# Side-chain substitutions in a minibinder against a Thermofilum Mrr domain protein

The target was a restriction endonuclease type IV Mrr domain-containing protein from Thermofilum, possibly represented by a single domain.

Target sequence: MKKLQDFASEEEAYKYVSHVLSEKGYKVKRIMSGKGKQSPDADIELEKNNEKIAIEVKYFKDAPKFYLGLDEALALLLHGYDKVYLLHVLDTALSDKCENHVSKALAIINLTPIGYMFMIGRGDPKILREALRNPLKMDPHLHESHSQSIH

Starting binder sequence: DDEYVDELPDLVEELVENPGSSDDSDVKRLIRLILIMTSSQMRKAARRLKKQASAKGMPISEFLSRVKRVFRDNGYDVDVIVDVLMEYAE

Folding the sequences together gives this model.
């Protein structure tokens, strides 16, 4: 029985993923640090084709839950991102559960604008559903010009 | 270690050649293999799949579209998983 975890923490997992995405040519802008008020709302924030993209990451060591993190990903739609992805990372010890997990995750995620990514252990993240354009993204200039200025 | 790289093309060939006799466990196993493999392993497997398709006189896109049909016939709506493999095969 394998006793070593692929990642010591979820933070180690999304730092690994950000490194892999950088090597693939994505412009990783910020990574959640847990320090200070300037930390991004998402675990990974990146830019591609002038789109601001957020990735919410969940790492599973013991019992995968195909729905975990979708609520957090949906909340990120209110934070100015053009696209939001949920990335599920299964520890290698959970490899035999991946097809059922992914099938169920896609079934619920396909009802949302959220993109879906998947990775086993220290592998390569795979995009299994492209994010739709964020339907809740608002032009902050329209809000500000409508409600605030008297000149 | 290239065990997945050898297994994936063999399983694809069996499923494409015998679609009416597909075992649900073989379909699940193919899904698992595609989800587990790294980019390096996927590129190697895709090269073998291209050779298999060529040996049967068909383009790789036709070869893999038959895999999508096998998935759908077994109740899996996961065409996007085959599309991941297609990207490595061009």

All structures and effects described here were predicted by a model rather than measured, and real binding may differ.

## 1. R32G

With R32G, the binder was predicted to hold the target more loosely. Arg32, on the binder's second helix, had formed a salt bridge with target Glu99, hydrogen-bonded to the backbone of Asp96 and packed against Cys98. The mutant could not be placed reliably on the target. Glycine offers no side chain for these contacts and tends to destabilize helices, so either effect could have been responsible.

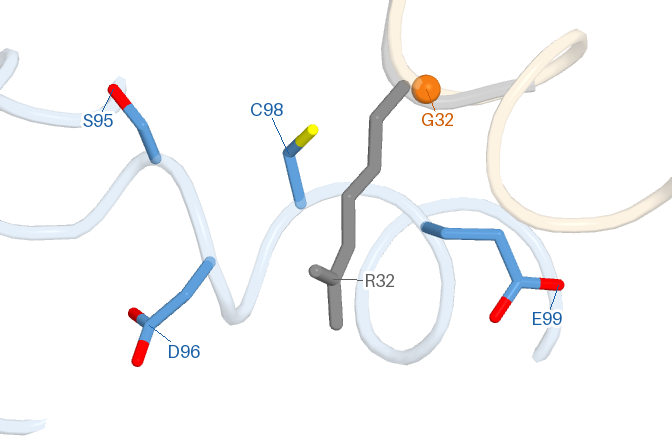
R32G near target Ser95, Asp96, Cys98 and Glu99, with the old side chain in gray, the new residue in orange and the target's residues in blue. Throughout, dashed lines are the polar contacts of just the one model drawn; a bond that most other predictions lack is treated as absent in the text.

## 2. L35A and V84A

Relative to the parent sequence, L35A with V84A gave a poorer predicted binder. Binder Leu35, also on helix 2, had rested against a hydrophobic patch formed by target Cys98, Val102, Phe118 and Leu128, while Val84 on helix 5 lay against target Lys126. No convincing complex emerged. Shortening both side chains probably removed useful nonpolar packing, although their separate contributions could not be told apart.

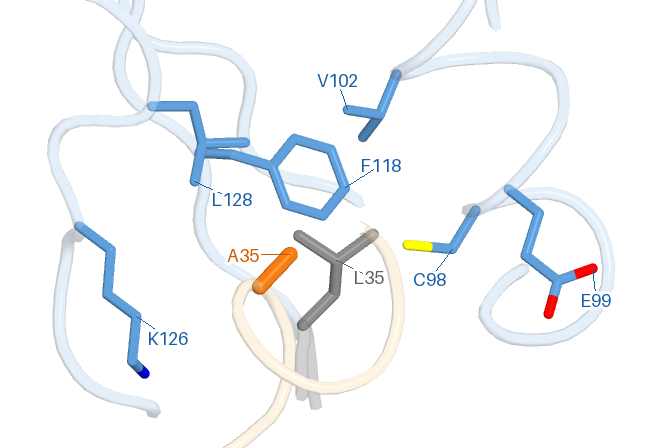
L35A beside target Cys98, Val102, Phe118, Lys126 and Leu128.

## 3. I34R

The I34R mutant was a weaker predicted binder than the parent sequence. Ile34, on binder helix 2, had only grazed target Lys126, yet the substitution left the binding mode uncertain. A positive charge near that lysine may have been unwelcome, or isoleucine may have supported the binder's own fold. So slight a contact did not explain the result.

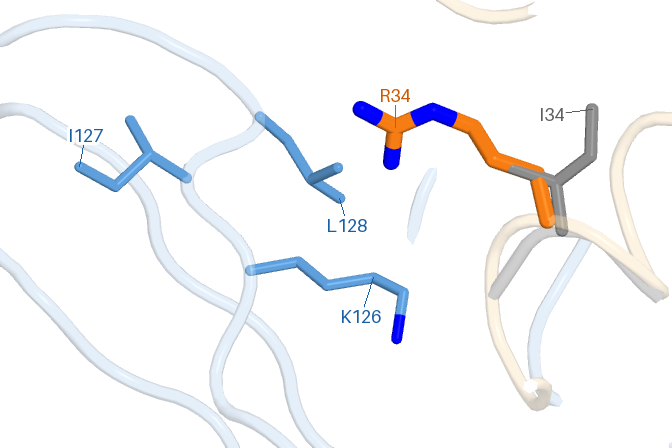
I34R near target Lys126, Ile127 and Leu128.

## 4. M37W

M37W loosened predicted binding. Met37, in the binder loop following helix 2, had made a backbone hydrogen bond with target Lys126, and the mutant found no dependable position on the target. Tryptophan can in principle make the same backbone bond, which suggests that the loop's shape depended on the side chain it carried.

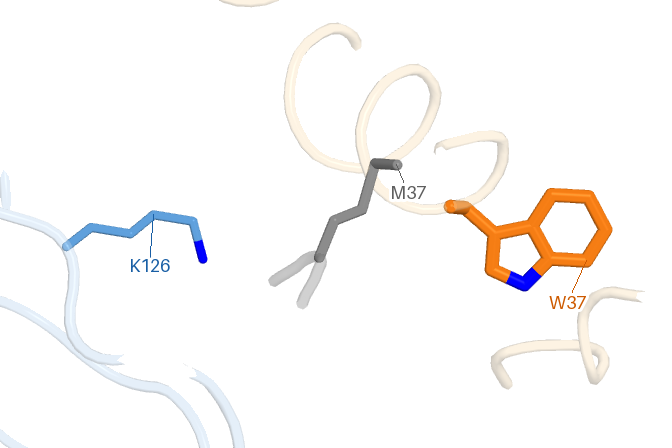
M37W near target Lys126, with the mutant laid onto the parent's pose.

## 5. K28L

Compared with the parent sequence, K28L made the binder a poorer partner for the target in the model. Lys28, on binder helix 2, had packed against target Glu99, whereas the leucine mutant yielded no trustworthy complex. A flexible, positively charged side chain plausibly suited this acidic neighbor better than a hydrophobic one, even without a defined salt bridge.

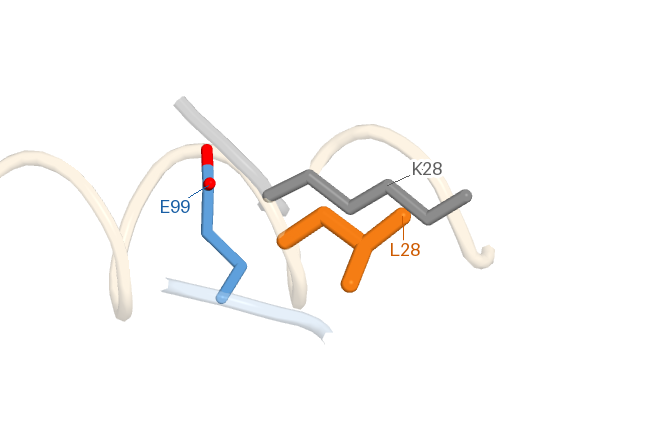
K28L beside target Glu99.

## 6. L35N and V78R

The mutant carrying L35N and V78R was predicted to bind more weakly than the parent sequence. Asparagine put a polar amide where binder Leu35 had met the target's hydrophobic patch. Arginine replaced Val78, a binder loop residue that had just brushed target Ser103 and Leu106. The mutant's placement was unresolved. The cost of burying an amide was a likely cause, but a contribution from Arg78 could not be excluded.

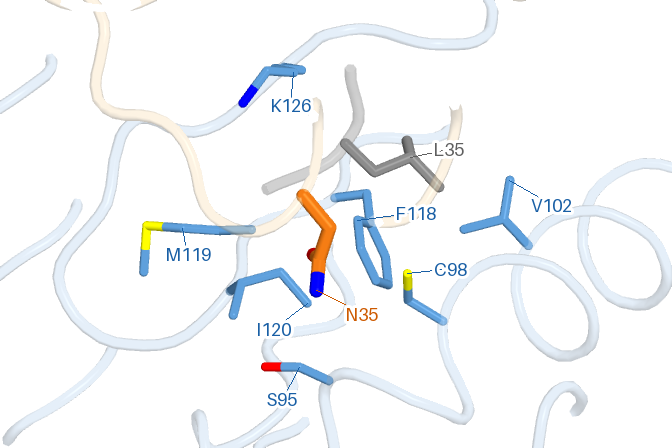
L35N near target Cys98, Val102, Phe118, Ile120 and Lys126, with the mutant laid onto the parent's pose.

## 7. S39E

With S39E, the binder was expected to grip the target more tightly. Ser39, on binder helix 3, had hydrogen-bonded to target Lys24 and Asp124. Glutamate formed a salt bridge with Lys24 and kept a backbone hydrogen bond to Asp124. The new charge pair apparently outweighed the loss of serine's side-chain bonds and of the packing between binder Val84 and target Lys126. This mutant became the parent sequence.

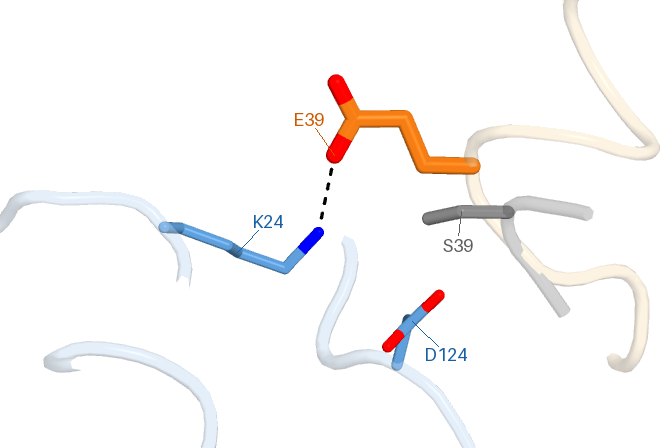
S39E beside target Lys24 and Asp124.

## 8. K28Y

Relative to the new parent sequence, K28Y produced a much poorer predicted binder. Binder Lys28 had again been lying against target Glu99, and with tyrosine the model settled on no credible arrangement. Both leucine and tyrosine removed the positive charge and added hydrophobic bulk, consistent with a preference for lysine beside this acidic part of the target.

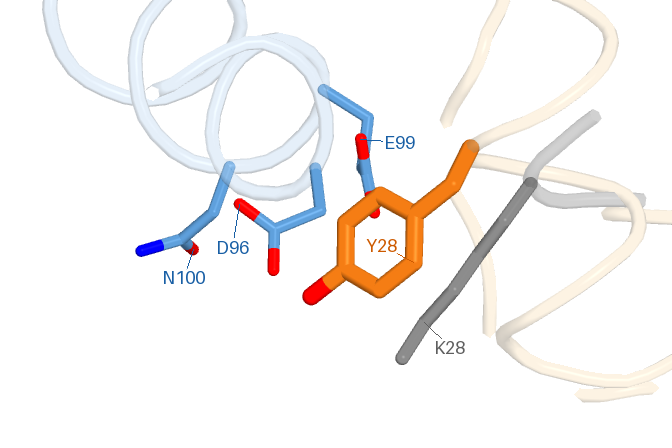
K28Y near target Asp96, Glu99 and Asn100, with the mutant laid onto the parent's pose.

## 9. R32E and V78I

The mutant combining R32E and V78I was computed to be a weaker binder than the parent sequence. In that parent, binder Arg32 had packed against target Ser95 and Cys98, but Glu32 retained only the Cys98 contact. Binder Ile78 met target Ser103 just as valine had. Reversing the charge near target Asp96 and Glu99 seemed the likelier cause, although the substitutions were not tested separately.

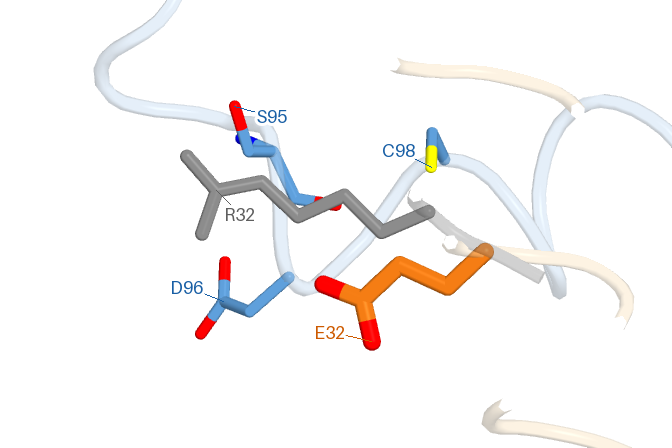
R32E near target Ser95, Asp96 and Cys98.

## 10. L35F and Y76F

Together, L35F and Y76F made predicted binding far tighter. Binder Leu35 had been packing against target Cys98, Phe118 and Leu128, with a backbone hydrogen bond to Lys126. Phe35 gave up Cys98 but spread across Val102, Phe118, Ile120, Lys126 and Leu128, and its backbone bonded to that of Ile120. In a binder loop, Phe76 lay against target Glu99 as tyrosine had.

Nearby, binder Ile34 gained a backbone hydrogen bond to target Lys126, and Met37 a main-chain bond to Asp124. Binder Glu39 exchanged its backbone bond to Asp124 for packing, and Arg32 left Cys98. The aromatic ring at position 35 probably filled the patch better and seated the neighboring backbone against the target, though no mutant isolated it from Y76F. Both substitutions were carried forward.

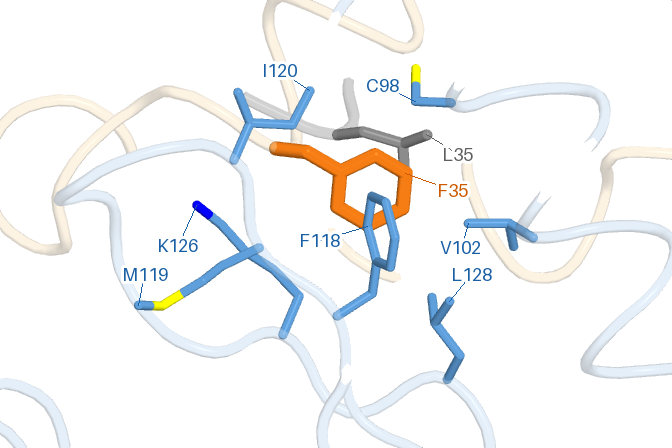
L35F among target Val102, Phe118, Ile120, Lys126 and Leu128.

## 11. I34E and M37L

Against the updated parent sequence, I34E with M37L gave a far poorer predicted binder. Binder Ile34 and Met37 had both made backbone hydrogen bonds to target Lys126, and Met37 had also bonded to Asp124. The mutant had no well-defined binding mode, even though glutamate might have been expected to attract the lysine. Either substitution could have disturbed the local structure that presented these backbone groups.

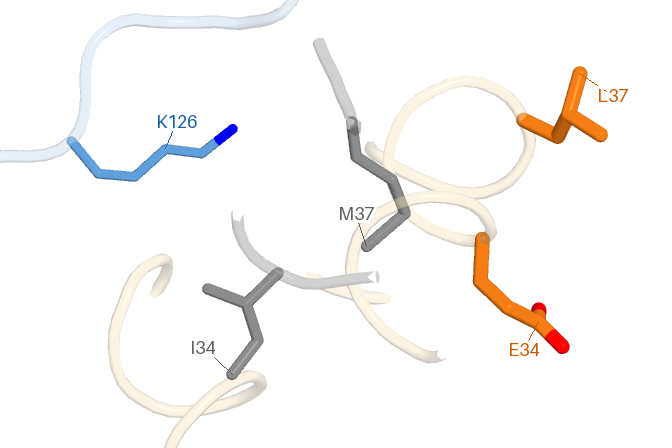
I34E and M37L near target Lys126, with the mutant laid onto the parent's pose.

## 12. I34F

The I34F mutant was much weaker than the parent sequence in predicted binding. Binder Phe34 kept the backbone hydrogen bond to target Lys126 and added packing against it. Binder Arg32 also gained a salt bridge with Glu99 and a hydrogen bond to the Ser95 backbone. However, binder Met37 and Glu39 lost their main-chain bond and packing, respectively, with target Asp124, and binder Met42 left Lys126. The ring seemingly unsettled the adjoining loop and helix 3, at a cost the new contacts did not repay.

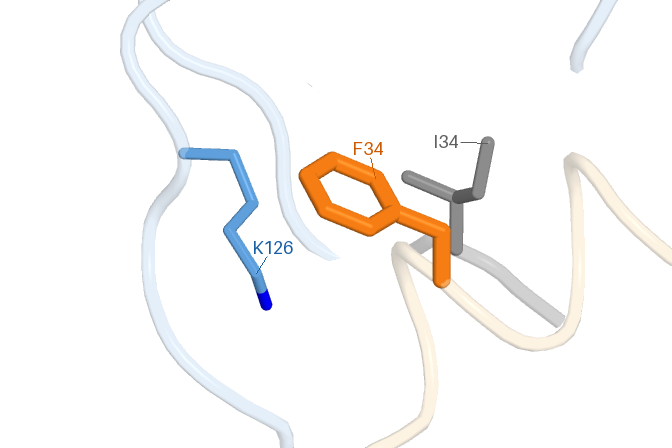
I34F beside target Lys126.

## 13. D77K

D77K tightened predicted binding. Neither aspartate nor lysine at this binder loop position made a lasting contact with the target, and binder Val80 lost its packing against target Leu128, so the contacts did not account for the gain. A longer-range attraction to the target's acidic residues was one possibility. The substitution was retained in the parent sequence.

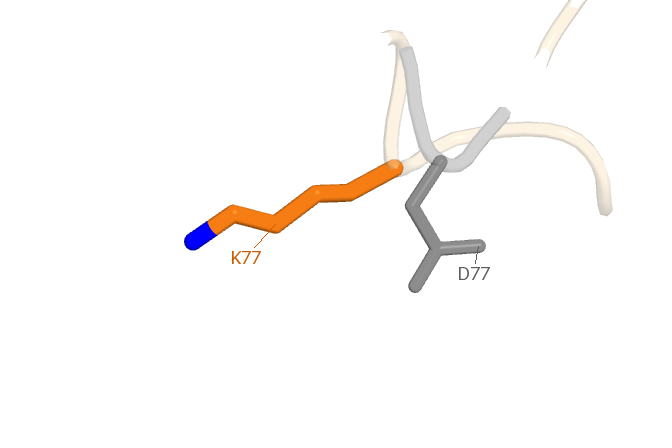
D77K, with no target residue close enough to be drawn.

## 14. T38Y

Relative to the parent sequence, T38Y left the binder a much poorer predicted partner. Thr38, in the loop after binder helix 2, had lightly touched target Arg122, Gly123 and Asp124. The mutant adopted a different binding mode, in which Tyr38 packed against target Lys65 and Tyr67 and hydrogen-bonded to the latter. The original site may have had too little room for the ring.

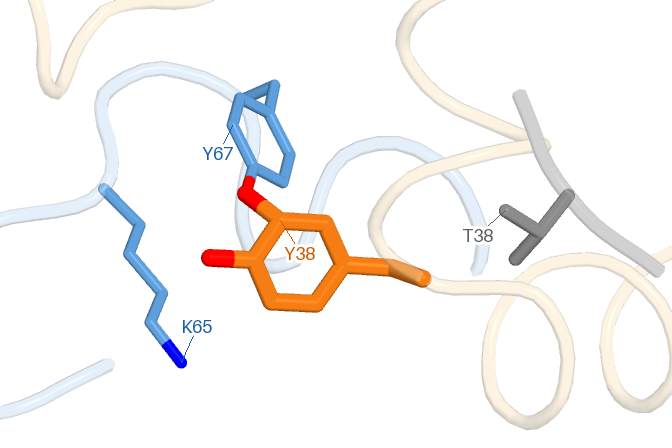
T38Y near target Lys65 and Tyr67, with the parent binder laid onto the mutant's pose.

## 15. I34F and F35L

The mutant with I34F and F35L was predicted to be far weaker than the parent sequence. The binder shifted, and its Phe34 packed against target Leu128 instead of bonding to Lys126. Leu35 still reached the hydrophobic patch, including Cys98, but lacked phenylalanine's contacts with Ile120 and Lys126. Binder Ile36 also left Ile120, and Met37 lost its bond to Asp124. New packing of binder Arg32 on Glu99 and Val80 on Leu128 evidently did not compensate. Because I34F alone had been very damaging, the effect of F35L remained uncertain.

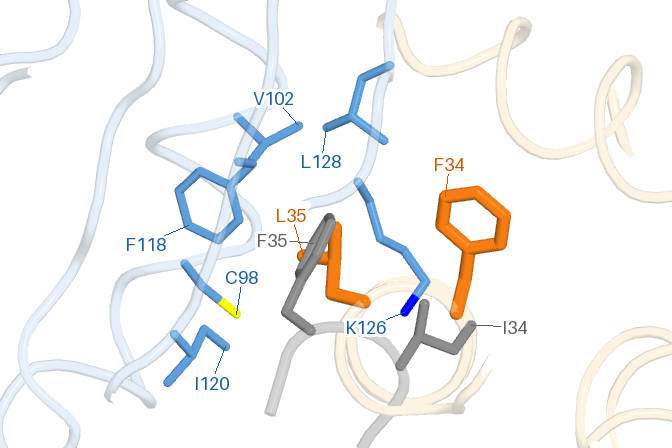
F35L and I34F near target Cys98, Val102, Phe118, Ile120, Lys126 and Leu128.

## 16. K51A

With K51A, the binder was predicted to hold the target about as well as the parent sequence did. Position 51, on binder helix 3, made no persistent target contact as either lysine or alanine, which probably explained its tolerance. The substitution was not kept.

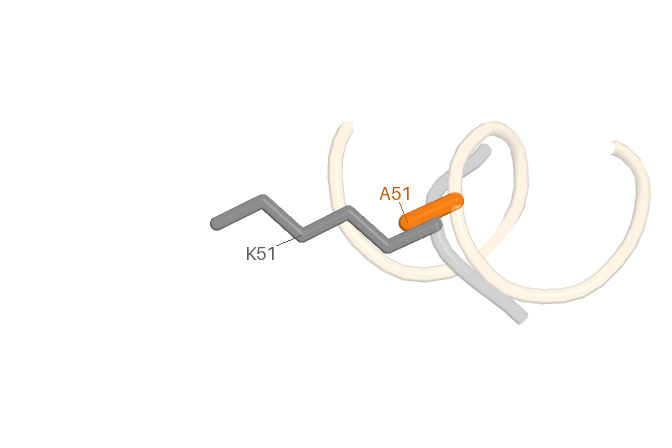
K51A, with no target residue close enough to be drawn.

## What the predictions favored

The best design carried L35F, S39E, Y76F and D77K. It had a confidently modelled interface and was predicted to bind far better than the starting design.

Final binder sequence: DDEYVDELPDLVEELVENPGSSDDSDVKRLIRLIFIMTESQMRKAARRLKKQASAKGMPISEFLSRVKRVFRDNGFKVDVIVDVLMEYAE

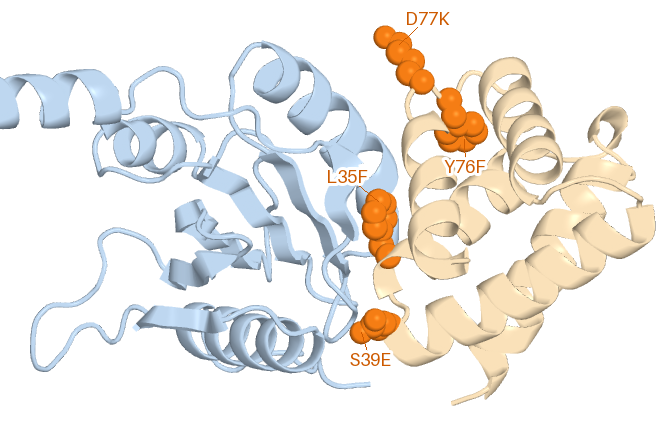
The final complex, with the target in pale blue, the binder in pale orange and the side chains that differ from the start as orange spheres.

The predictions favored a large hydrophobic side chain at binder position 35, with phenylalanine covering target Val102, Phe118, Ile120 and Leu128. Around it, binder residues 34, 35 and 37 made backbone hydrogen bonds to target Ile120, Asp124 and Lys126. This segment fared best with Ile34, Met37 and Thr38 unchanged, although their side chains contributed little direct contact. Binder Met42, Val84 and Tyr88 added packing around Lys126, and Tyr88 hydrogen-bonded to Asp124.

At the edges, the model preferred glutamate at binder position 39, paired with target Lys24 despite the like charge of nearby Asp124. It also preferred Lys28 and Arg32 toward the acidic region around target Glu99, where binder Ile31 and Phe76 packed, and lysine over aspartate at position 77. On this evidence, the changes to avoid were aromatic rings at binder positions 34, 37 and 38, a charge at 34, loss of the basic residues at 28 and 32, and probably small or polar side chains at 35.